Student: What chemical problem does a binder face on this helix-turn-helix domain-containing protein from Bacillales? The starting design is an 81-residue minibinder.

Target: MYLTIKETAAYLSIDESIVRTYVLQGKIRTIYDGENYLINRNQFTTYFEQVEKYRKLVQAYLDEPIPEDIDVKDED

Starting design: NSSISAVFFILTMRKFAKIAVEAFKKLGDNSKLSEFVEYAKGIAAGNPKEYREKIEKSSFSSRQKRLLRIFIDFYEELKNQ

Backbone model:
């Protein structure tokens, strides 16, 4: 599945200008069809999935009850 | 495919660094926020083994150290794709 620069920026939640800069510098692989730079979505799907996995892990940790009286170590 | 992934690796590390900083702030002790940011930057620069030792010797609380270990685990898992 191929995305335009605009679609890629939306998918990654970053400014289009950032994606365009990396495309023009040759740092993001594209296919040029004569009008648009096309980016294969598979290049970053795995990275997005890992962010979501670890974001949920961090959130689960933050949702744990704070041990107020048992294992609190006064290291401050 | 690995060389093109370098840009996505950097962007992804920056995205997760923001998540980790927000989690650190939610722990309620922000006196070491600047130090936490410096540790996150050092890890993202490619020194996870060095920072595992530094974290354990640091003055961070046990909960703050746990967040830094999660950040290292993220770096290493992302790097080994």
């Amino acid at each position: 599945m191929y995305l335009t620069i605009k679609e890629t920026a939306a998918y990654l939640s970053i400014d289009e200008s950032i994606v365009r800069t990396y495309v023009l510098q040759g740092k993001i692989r594209t296919i040029y069809d004569g009008e648009n730079y096309l980016i294969n979505r598979n290049q970053f799907t795995t990275y997005f999935e890992q962010v979501e996995k670890y974001r949920k892990l961090v959130q689960a940790y933050l949702d744990e009850p704070i041990p107020e009286d048992i294992d609190v170590k006064d290291e401050d | 495919n690995s060389s093109i992934s370098a840009v996505f690796f950097i962007l992804t590390m920056r995205k997760f660094a923001k998540i980790a900083v927000e989690a650190f702030k939610k722990l309620g002790d922000n006196s070491k926020l600047s130090e936490f940011v410096e540790y996150a930057k050092g890890i993202a620069a490619g020194n996870p083994k060095e920072y595992r030792e530094k974290i354990e010797k640091s003055s961070f609380s046990s909960r703050q150290k746990r967040l830094l270990r999660i950040f290292i685990d993220f770096y290493e898992e992302l790097k080994n794709q």

Tutor: The site is largely helical and mixes aromatic and aliphatic side chains with polar and charged ones. A binder has to cover the greasy surface without stranding polar groups away from water. The structures and binding effects here may be plausible, but all are computed rather than measured.

Student: Each trial is compared with the best design so far, the working design. Is the binder mutation F8N expected to raise or lower affinity?

Tutor: It is expected to raise it, and joins the working design. In helix 1, F8 rests against the target's L12, I28, Q43, F44 and Y47. N8 trades that packing for a hydrogen bond to the Q43 backbone. The pose shifts, and binder L11 takes up contact with target F44 and Y47, so the gain may reflect the new seating as well as the bond.

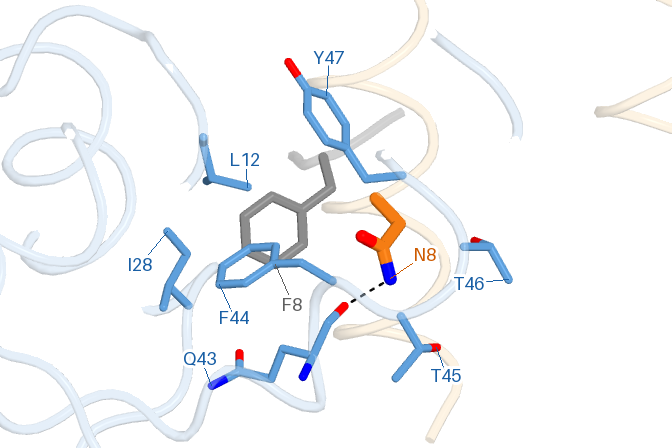
F8N, with the old side chain gray, the new one orange and target residues blue, including L12, I28, Q43, F44 and Y47. Dashes in these pictures mark polar contacts in a single prediction; a bond that most other predictions lack is treated as absent in the text.

Student: Is A20K likely to hurt the interaction?

Tutor: Yes, it likely hurts it badly. A20, in helix 1, only grazes target Y54, and with lysine the binder cannot be placed reliably. Perhaps a long, charged side chain has no room there.

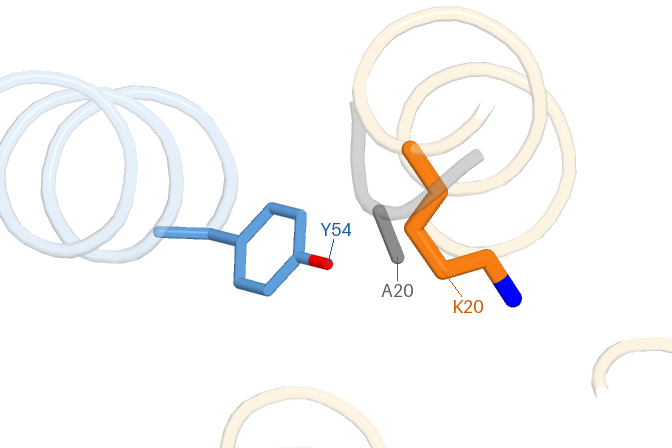
A20K beside target Y54.

Student: Is the A23L variant a poorer binder than the working design?

Tutor: Yes, it is predicted to be poorer. A23, further along helix 1, touches target L62. Leucine might seem a natural partner, but it yields no dependable pose, so there are no new contacts to explain the loss.

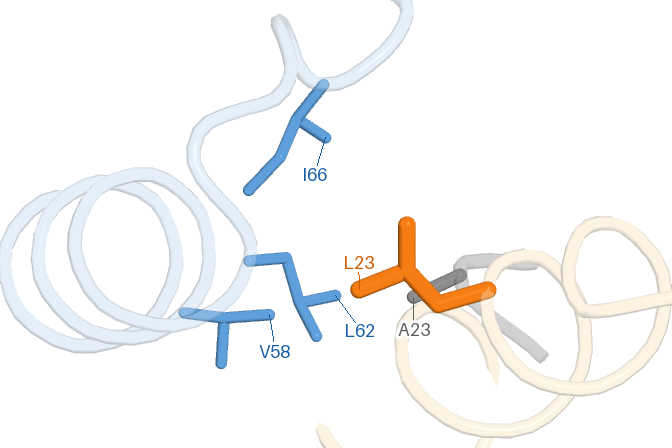
A23L with target V58, L62 and I66.

Student: Should R66A enhance or reduce affinity?

Tutor: It is expected to do neither, so R66 stays. This helix 4 position lies against target Y61 with either residue, suggesting that arginine's long, charged end adds little at this stage.

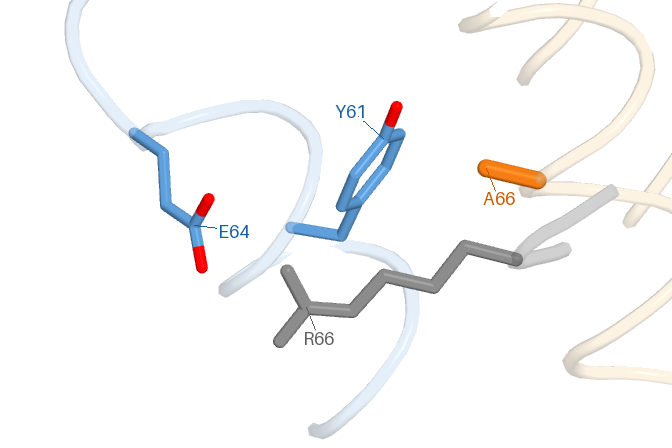
R66A with target Y61 and E64.

Student: Is L78V likely to harm binding?

Tutor: No, binding probably stays the same, and L78 remains. Both side chains reach target Q50 from helix 4, so the shorter hydrophobic group apparently suffices.

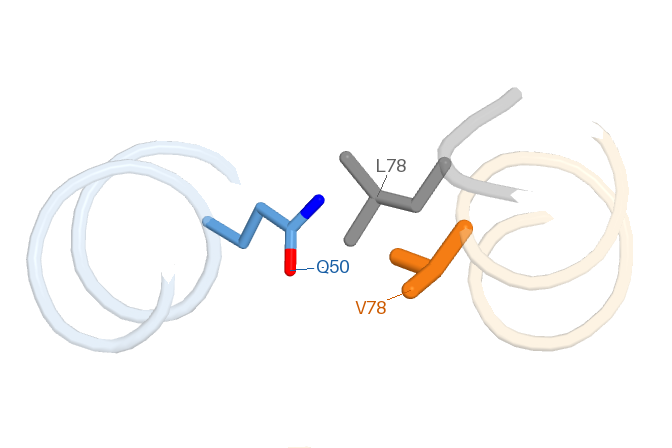
L78V beside target Q50.

Student: Does R63W make a poorer binder?

Tutor: Yes, a far poorer one is predicted. R63, in helix 4, leans on target Y61 and hydrogen-bonds to the backbone of target L62. Tryptophan leaves the binder's placement uncertain. Its rigid ring probably cannot imitate a flexible chain with a hydrogen-bonding tip.

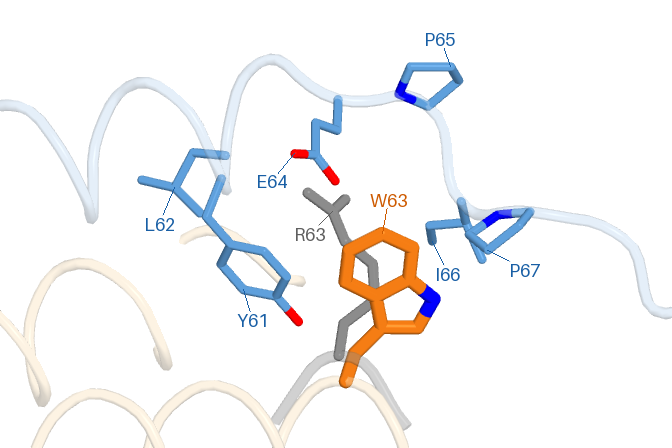
R63W with target Y61, L62, E64 and I66.

Student: Is F16A expected to strengthen or weaken binding?

Tutor: It is expected to strengthen it, and is carried forward with F8N. F16, in the middle of helix 1, contacts target Q50, V51 and Y54, while alanine keeps only Y54. However, binder T12 and F74 now reach Q50, and binder R63 gains a backbone hydrogen bond with target Y61. Binder K26 and L27 let go of target L62, and binder I70 leaves Y54. Removing the ring may let the helices settle more comfortably overall.

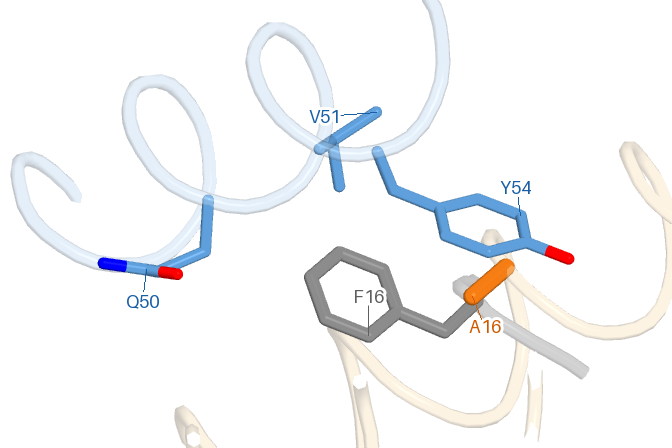
F16A with target Q50, V51 and Y54.

Student: Would N8Y hurt the interaction?

Tutor: Yes, it likely would. The hydrogen bond to the target's Q43 backbone gives way to packing against target T46. Both aromatic residues tried here fare worse than asparagine, which suggests that a small amide suits this stretch of backbone better than a ring.

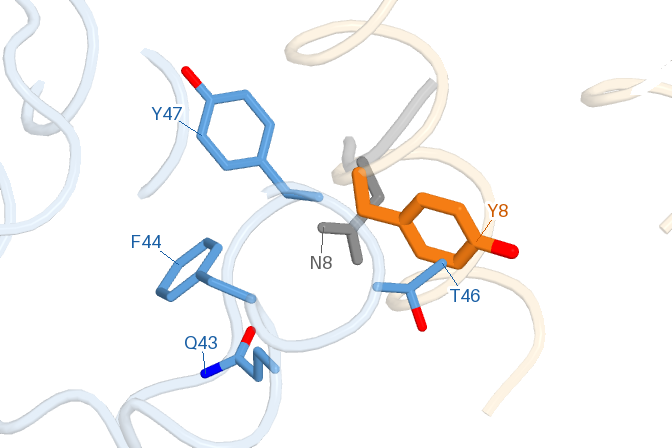
N8Y with target Q43, F44, T46 and Y47.

Student: Is the A16L variant a weaker binder than the working design?

Tutor: Yes, it is modelled as weaker. Leucine keeps target Y54 and adds V51, but binder T12 loses target Q50 and binder I19 loses target V58. Although other contacts form, bulk here seems to disturb the neighbors' fit, as it may with phenylalanine.

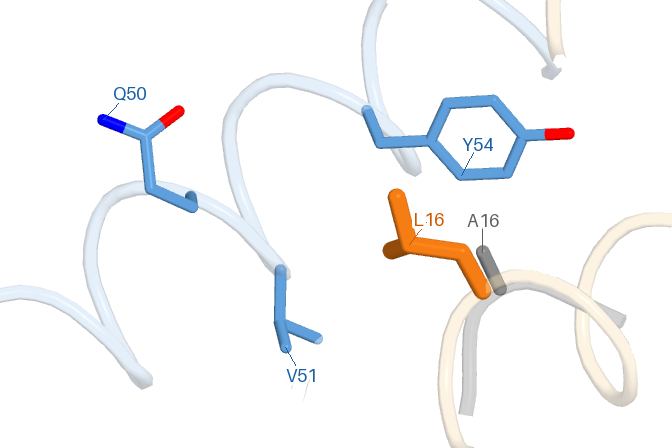
A16L with target Q50, V51 and Y54.

Student: Which way is A16E expected to move affinity?

Tutor: Sharply downward, by prediction. Alanine sits against target Y54, whereas glutamate gives no trustworthy pose. It may combine excess size with the cost of burying a charge. A16 stays.

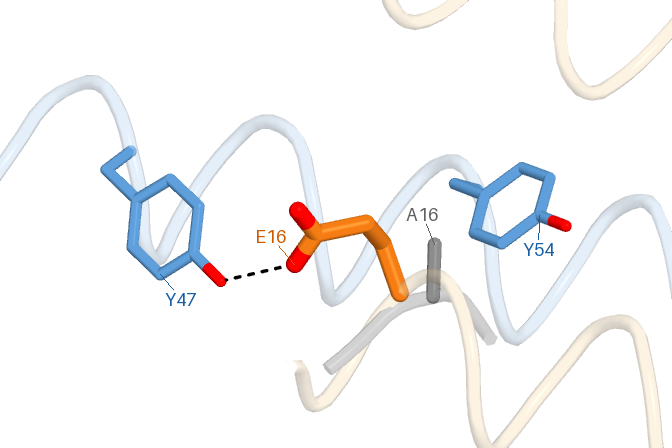
A16E with target Y47 and Y54.

Student: Is S62E likely to impair the interaction?

Tutor: No, it probably changes little, and S62 is retained. Serine and glutamate alike only skim target Y61 from helix 4. Binder R63 loses its contact with target I66 at no evident cost. A charge at this fringe can presumably remain in water.

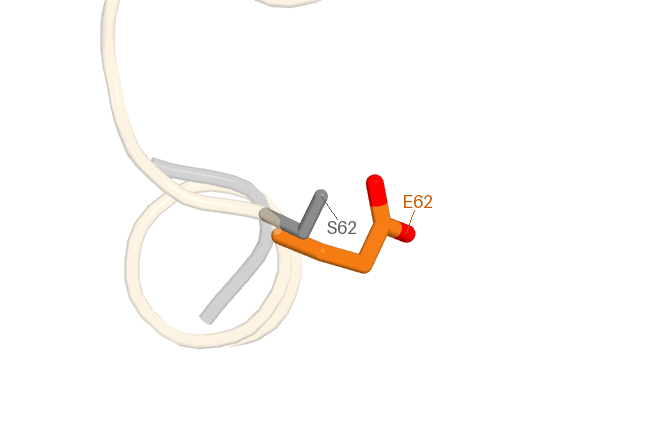
S62E, with no target residue near enough to be drawn.

Student: Does the I4H variant bind more poorly?

Tutor: No, it is predicted to be equivalent, so I4 stays. Near the start of helix 1, isoleucine contacts target T46, while histidine just brushes target Q43. The T46 contact appears to be worth little.

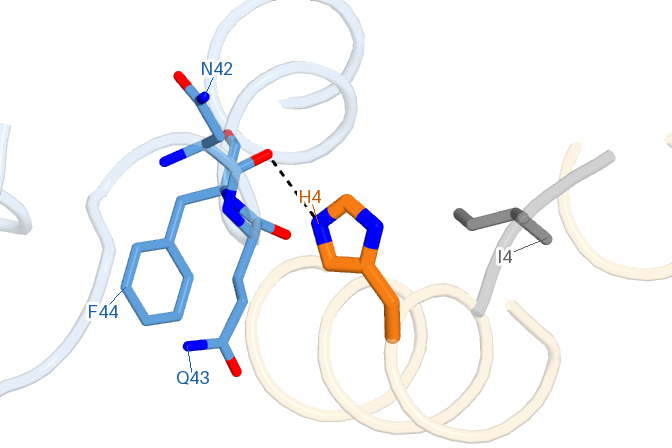
I4H with target N42, Q43 and F44, the old binder laid onto the new pose.

Student: Is A23Y expected to enhance or reduce affinity?

Tutor: Neither is expected, and A23 remains. Tyrosine keeps target L62, adds V58 and Q59, and hydrogen-bonds to Q59. Binder N8 gains a bond to the target's Y47 backbone, while binder I19 loses V58, so the changes may offset each other. Since tyrosine is tolerated, size alone cannot explain leucine's result here.

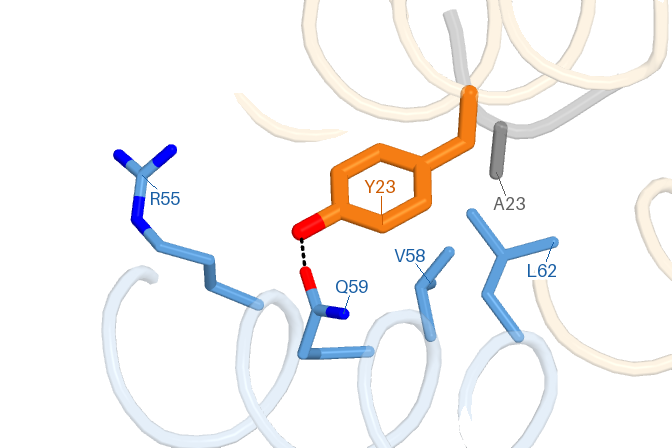
A23Y with target R55, V58, Q59 and L62.

Student: Is I10E likely to hurt the interaction?

Tutor: No, it is predicted to help greatly, and it enters the working design. I10, in helix 1, hardly reaches target Y22, but glutamate forms a hydrogen bond with it. A carboxylate is a good acceptor for a tyrosine hydroxyl, which isoleucine cannot satisfy. Binder I4 also gains target I28, and binder N8 bonds to the target's Y47 backbone, so this whole end of the helix may be better anchored.

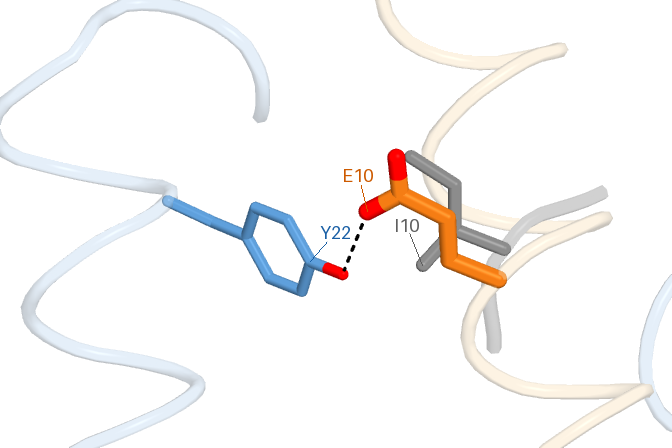
I10E beside target Y22.

Student: Is the I4M variant a poorer binder than this working design?

Tutor: Yes, it is computed to be poorer. Isoleucine now nestles against target I28 and Q43, whereas methionine lies against T46 and Q50. Binder S3 loses target K27, and binder N8 loses its packing with T46. The longer side chain may draw the helix end out of position.

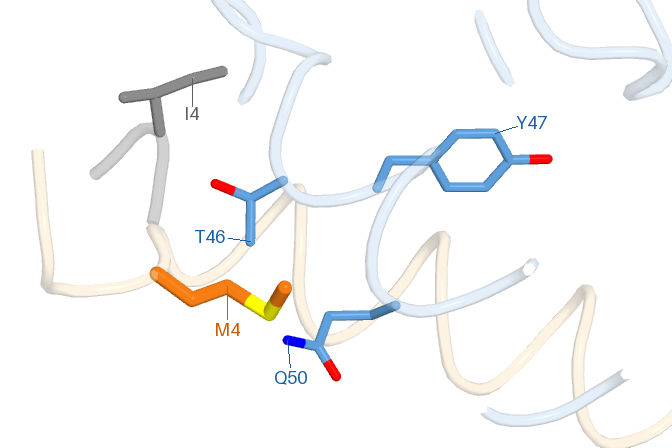
I4M with target T46, Y47 and Q50, the old binder laid onto the new pose.

Student: Should F71Q raise or lower affinity?

Tutor: It is expected to lower it. Both residues meet target Y54 from helix 4, but an amide is probably a poorer partner for that ring than phenylalanine. Further away, binder S3 loses target K27, and binder I4 swaps target I28 and Q43 for T46. A new salt bridge from binder E10 to K27 apparently does not compensate.

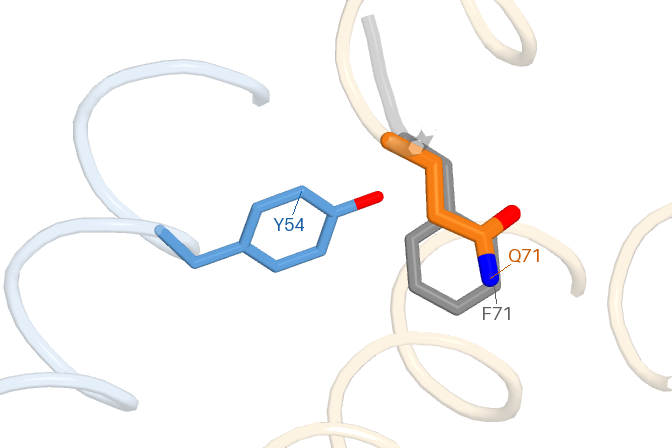
F71Q beside target Y54.

Student: Which design is best overall?

Tutor: The one carrying F8N, F16A and I10E. It is predicted to bind far better than the starting design, and its interface is modelled with confidence.

Final design: NSSISAVNFELTMRKAAKIAVEAFKKLGDNSKLSEFVEYAKGIAAGNPKEYREKIEKSSFSSRQKRLLRIFIDFYEELKNQ

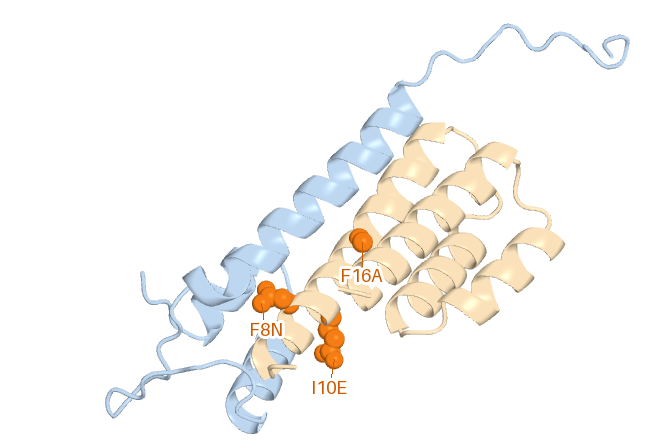
The final complex, with the target pale blue, the binder pale orange and the side chains changed by F8N, I10E and F16A as orange spheres.

Student: What does this target want from a binder?

Tutor: The predictions favor hydrophobic packing from helices 1 and 4, supported by well-placed polar groups. On helix 1, binder I4, V7 and L11 together cover target Y22, I28, F44 and Y47, while binder I19 meets target Y54 and V58. On helix 4, binder F71 and F74 meet target Y54, with the aromatic ring preferred to glutamine at 71, and binder L67 and I70 meet target Y61.

Among the binder's polar positions, they favor asparagine at 8 for the target's backbone, glutamate at 10 for target Y22, and arginine at 63 beside target Y61. Alanine is preferred at binder positions 16 and 20, next to target Y54. Binder positions 62, 66 and 78 appear tolerant of the mutations tried.

In the binder, the predictions argue against aromatic rings at 8, bulk or negative charge at 16, lysine at 20, tryptophan at 63, leucine at 23 and methionine at 4. They favor side chains that let their neighbors fit, even when a larger one would touch more of the target.